The target is an AsnC family transcriptional regulator from the Terrabacteria group.

Target sequence: MITAFVMIQARRELIPETGEAIAELPGVAEVYSVTGEWDLIALLRLTDFEQLDDVVTMGLRKMPGVERTQTFLAFRAYPKKLLEQGFGLGSEAIE

Starting minibinder sequence: SRRTFEIIAIVPPGEENKKLREEVLRFAEKAKKKGYKVSVYIDEDGNLVVYITAEDDDDDEDS

Structure prediction before any mutation:
Amino acid sequence: MITAFVMIQARRELIPETGEAIAELPGVAEVYSVTGEWDLIALLRLTDFEQLDDVVTMGLRKMPGVERTQTFLAFRAYPKKLLEQGFGLGSEAIE
Amino acid sequence: SRRTFEIIAIVPPGEENKKLREEVLRFAEKAKKKGYKVSVYIDEDGNLVVYITAEDDDDDEDS
């Protein structure tokens, strides 16, 4: 399980369509419009590094609205432990 | 127009990160074979730093 965060600059007039298209890529969990220098941030939940290449290098490059991306790999997570431990049976989010 | 797609991996030192470092290095090697720009180094804090960049423009053939 690999978690990554993709920062995206997109053509202004295409931001909503671009965000929706990115959300449809396999391995993309969530996409947000954000304030600041970047336009969108995508949260990726991937099974392996090959899927990372598929999404970032192949998938995002095919989108005409995407102008620039920077992707950061997470190497450690700090999950909230009380709620997740109490509800581990019914949650896919435990992964 | 120029479009850039960059992947940044910074993996701290330590035994708990050794497997992740190996996986990141393997990913970087595959990216290099596909023709991406790859930069790999150890920084002053001992972190493995990997940058993978794909550039994709253009209608213009600039160098």

All structures and outcomes described here are computed predictions, and none comes from a binding measurement.

Q: Binder P12 sits in a loop and rests against target F75. What does P12I do?

A: The variant is predicted to bind more weakly than its parent, the starting design. It has no reliable placement on the target. Isoleucine is also nonpolar, so the missing ingredient may be the backbone constraint that proline supplies.

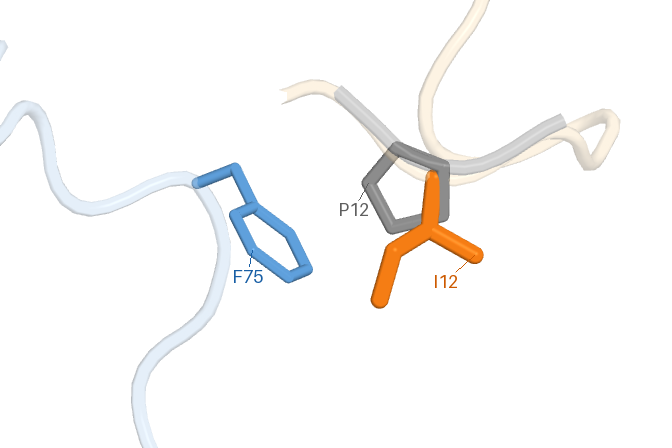
P12I near target F75, with the old side chain gray, the new one orange and target residues blue. The close-ups each come from a single predicted structure, whose polar contacts are dashed; the discussion ignores those that don't recur across predictions.

Q: Binder E55, on the third strand, only grazes target R61. How does the shorter acid of E55D fare?

A: Predicted affinity falls. D55 makes a backbone hydrogen bond to R61, while binder I7 and I8 gain contact with target L52 and Q70, respectively. These gains do not explain the decline.

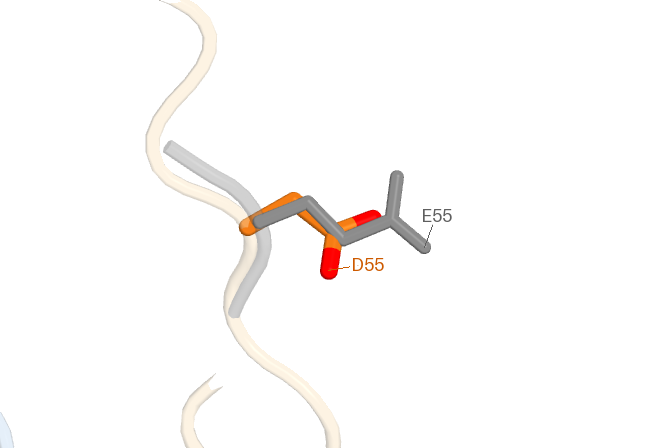
E55D, with no target residue near enough to draw.

Q: Binder N17, in the first helix, brushes target F75 and R76, and D56, on the third strand, forms a salt bridge with target R61. What follows from N17Y with D56W?

A: The pair scores below the parent. Its bound position is uncertain. Losing the charge pair or adding bulky rings could be responsible, and this variant cannot separate the mutations.

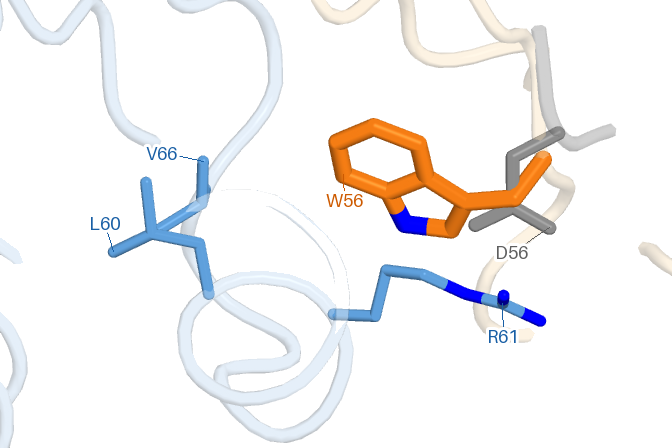
D56W with target L60, R61 and V66.

Q: Binder T4, on the first strand, makes backbone hydrogen bonds with target E67 and T69. What is the effect of T4A?

A: The mutation is predicted to be damaging. The backbone bonds persist and binder I8 gains contact with target Q70, so the contacts offer no explanation. Threonine favors strands more than alanine does and may help hold this one in shape.

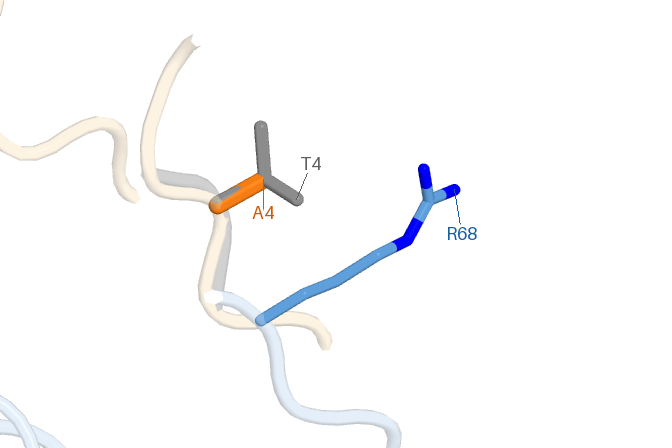
T4A beside target R68.

Q: Binder R3, also on the first strand, hydrogen bonds to the backbone of target R61, M63 and V66 and lies against E67. What happens with R3P?

A: Predicted binding is weaker, and no dependable complex emerges. Proline cannot donate arginine's hydrogen bonds and tends to distort strands, either of which could account for the result.

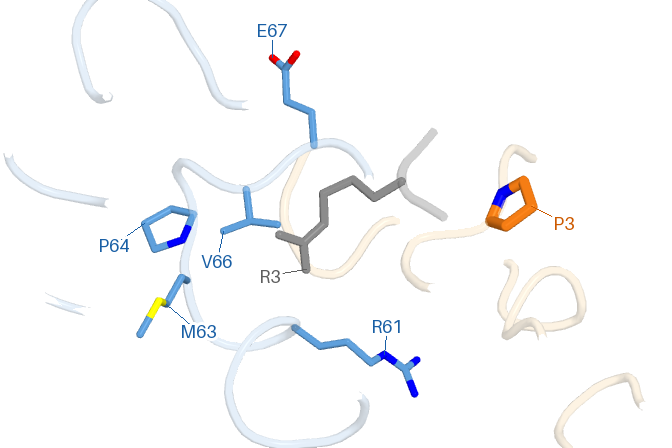
R3P laid onto the parent's pose, with target R61, M63, P64, V66 and E67.

Q: Binder F5, on the first strand, nestles among target L60, R61, V66 and T69, while loop residue P12 meets target F75. How do F5N and P12F do together?

A: The variant scores far below the parent, and its contacts cannot be assigned with confidence. Small, polar asparagine is probably a poor match for a largely nonpolar site, although replacing the proline may contribute too.

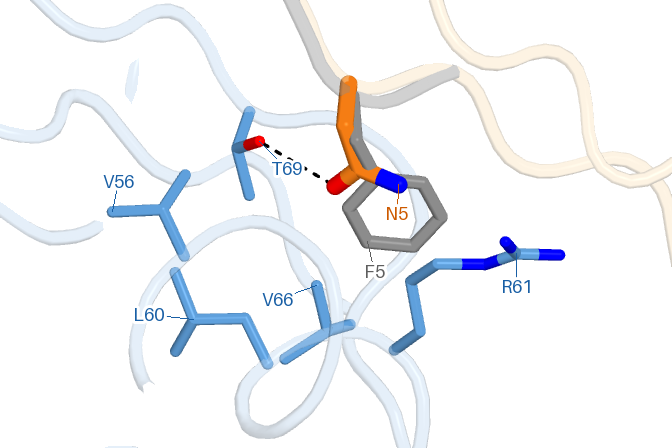
F5N among target V56, L60, R61, V66 and T69.

Q: Binder E23, in the first helix, leans on target F49. What if E23A accompanies F5D, which replaces the ring lying against target L60 and V66?

A: Predicted affinity falls sharply. Again the binder finds no convincing position. Burying a charged aspartate among nonpolar groups is likely to be costly, but the share due to E23A is unknown.

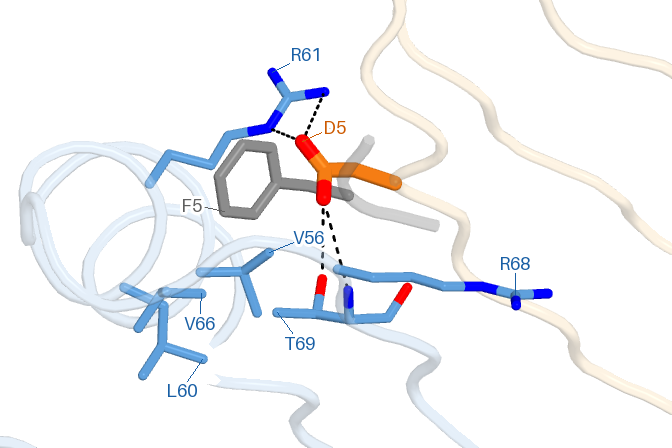
F5D with target V56, L60, R61, V66, R68 and T69.

Q: What does D56W do alone, replacing the binder aspartate that pairs with target R61?

A: It is predicted to bind more weakly. W56 lies against target T57 and R61, and binder R3 and I8 add packing with target R61 and Q70, respectively. The extra packing apparently does not make up for the lost salt bridge.

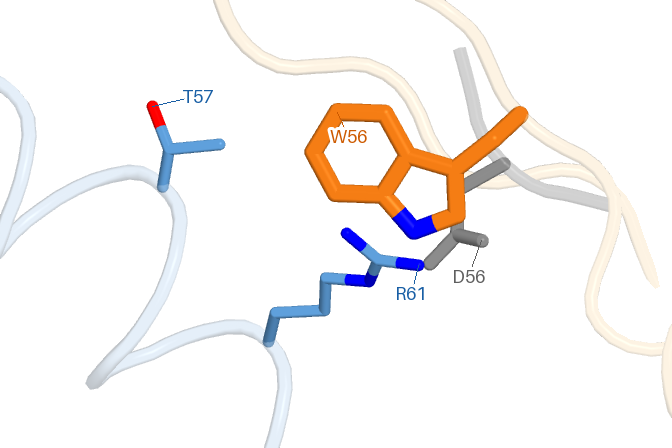
D56W beside target T57 and R61.

Q: Binder F27, in the first helix, contacts target F49, L52 and D53. What comes of combining F27A with D56N, at the binder's salt bridge to target R61?

A: The combination is predicted to be damaging, and the bound arrangement is unresolved. Alanine removes a broad packing surface and asparagine removes a charge, so either could be the cause.

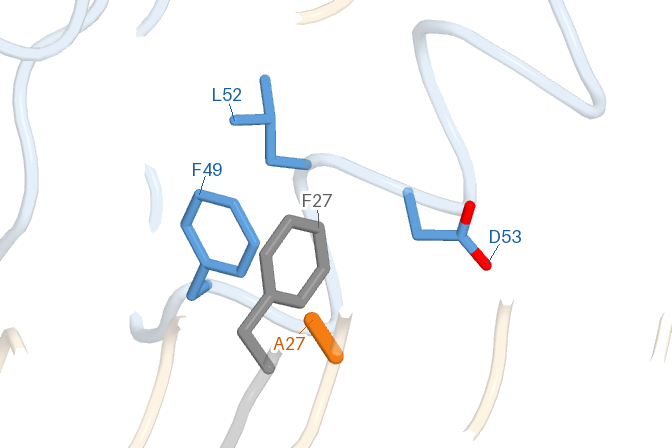
F27A with target F49, L52 and D53.

Q: Binder R3 reaches the target backbone at R61, M63 and V66, and its neighbor T4 pairs with target E67 and T69. How does R3T with T4K compare?

A: It scores below the parent, which is still the starting design. No trustworthy pose is available. Threonine is probably too short to reproduce arginine's hydrogen bonds, and lysine may support the strand less well than T4 does.

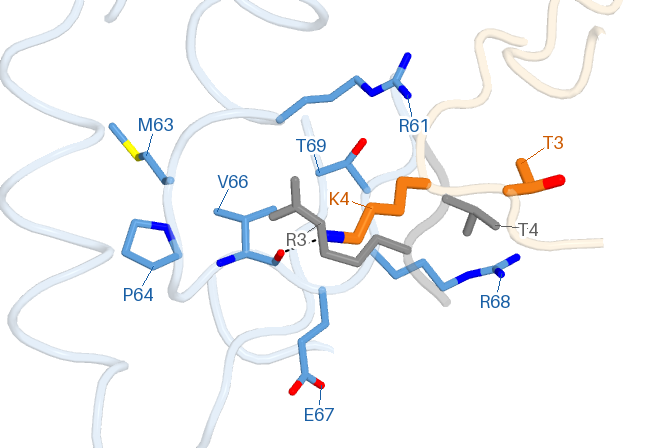
R3T and T4K with target R61, M63, P64, V66, E67, R68 and T69.

Q: Binder A31, in the first helix, has no consistent contact with the target. What does A31M change?

A: Predicted affinity rises, and this variant becomes the parent. M31 packs against target D53. The longer, flexible side chain presumably spans a gap that alanine leaves open, extending the helix's contact surface beside binder F27.

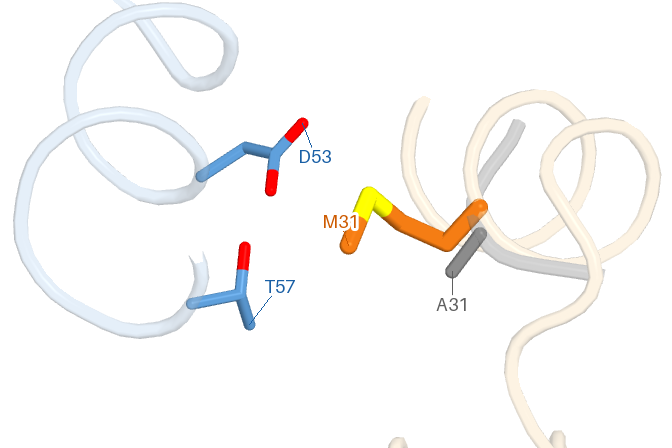
A31M near target D53 and T57.

Q: Binder F5 touches target L60, R61, V66 and T69, and binder L20, in the first helix, touches target F49 and F75. How does the new parent respond to F5Y with L20G?

A: Predicted binding is much weaker. Y5 keeps L60, R61 and T69 but loses V66, and G20 makes no lasting contact. Binder K30 and D56 gain packing with target E50 and R61, respectively. Tyrosine's hydroxyl may fit poorly, while glycine removes nonpolar surface and may loosen the helix; their effects cannot be separated here.

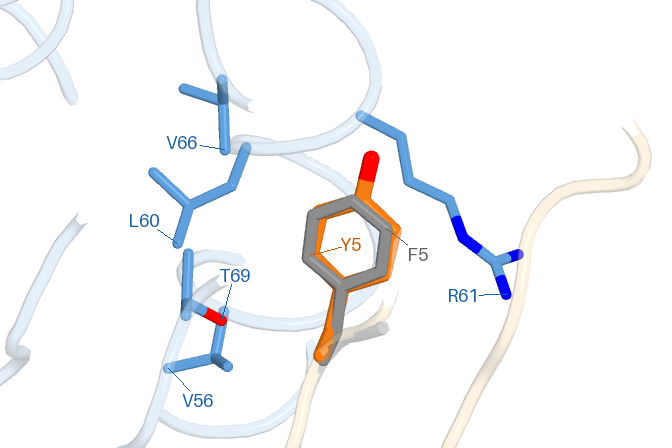
F5Y among target V56, L60, R61, V66 and T69.

Q: What about L20E alone, which puts an acid where the binder's leucine meets target F49 and F75?

A: This variant is predicted to bind more weakly. E20 does not engage the target consistently, suggesting that these aromatic rings prefer a nonpolar neighbor. That also fits the contacts lost with glycine.

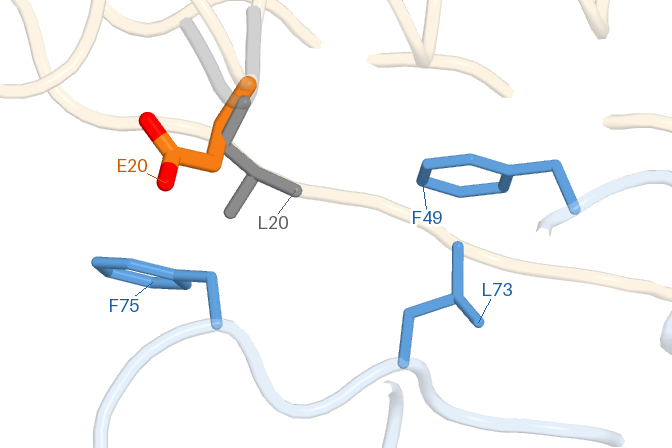
L20E with target F49, L73 and F75.

Q: Binder V24, in the first helix, touches target F49. What results from V24L together with F5V, at the binder position surrounded by target L60, R61, V66 and T69?

A: The pair is predicted to be severely damaging. L24 keeps F49 and adds target L73, but V5 retains only R61. Binder R3 loses its hydrogen bond to target V66, while binder E6 gains a salt bridge with target R68. Valine is plausibly too small to fill the phenylalanine site, though V24L is not tested alone.

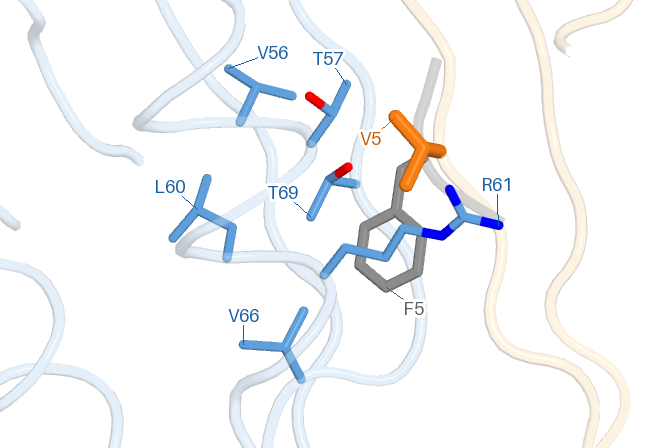
F5V with target V56, T57, L60, R61, V66 and T69.

Q: Binder R2 and V11 lie at opposite ends of the first strand, and neither contacts the target steadily. What do R2L and V11L do?

A: The variant is predicted to bind more tightly, so both mutations join A31M in the parent. L2 only skims target E67, whereas L11 rests against target F75. Leucine's longer reach toward that ring is a plausible reason, but neither mutation is isolated.

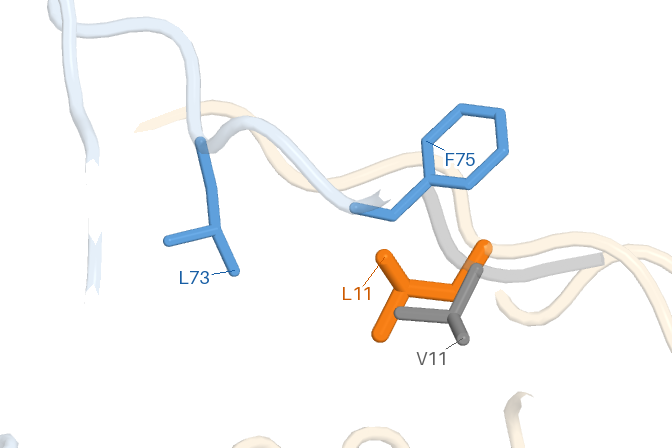
V11L near target L73 and F75.

Q: Binder loop residue Y36 lies against target T57 and hydrogen bonds to target R61, which binder A54, on the third strand, touches only lightly. How do Y36W and A54L fare?

A: Predicted binding is stronger, and both are kept. W36 now contacts target V56, and L54 packs against R61. Binder L20 gains target L73, while binder I7 loses target L52 and V56. The larger nonpolar side chains may together cover the target helix well enough to offset these losses and the missing hydrogen bond.

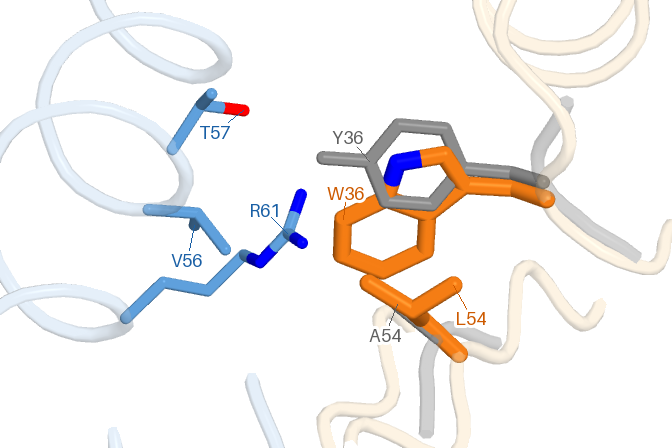
Y36W and A54L with target V56, T57 and R61.

The best design carries R2L, V11L, A31M, Y36W and A54L. It scores far above the starting design, and its interface is predicted with confidence.

Final sequence: SLRTFEIIAILPPGEENKKLREEVLRFAEKMKKKGWKVSVYIDEDGNLVVYITLEDDDDDEDS

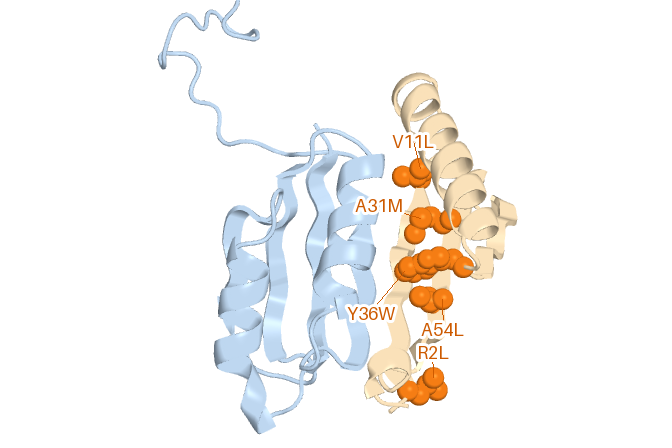
The final complex, with the target pale blue, the binder pale orange and side chains that differ from the start as orange spheres.

Q: What does this target want from a binder?

A: The predictions favor a strand whose backbone, at binder positions 4, 6 and 8, pairs with target E67, T69, T71 and L73. Along it, they favor arginine at 3 to reach the target backbone, threonine at 4, and phenylalanine at 5 against target V56, L60, R61, V66 and T69. Every variant replacing F5 scores far below its parent, although each carries another mutation.

Around target F49, L73 and F75, the favored binder residues are nonpolar: L11, P12, L20, V24 and F27. The best design extends this packing along the target helix at D53, V56 and R61, using binder M31, W36 and L54. An acid is preferred at binder position 56 to pair with target R61. Binder E16, K30 and K34 form further modelled salt bridges with target R76, E50 and D53, respectively, though their importance is untested.

The predictions argue against proline at the start of the pairing strand, small or charged replacements at the nonpolar contacts, and trading the D56 salt bridge for bulk. They favor larger nonpolar side chains where these reach nearby target surface while leaving the strand pairing and the F5 site intact.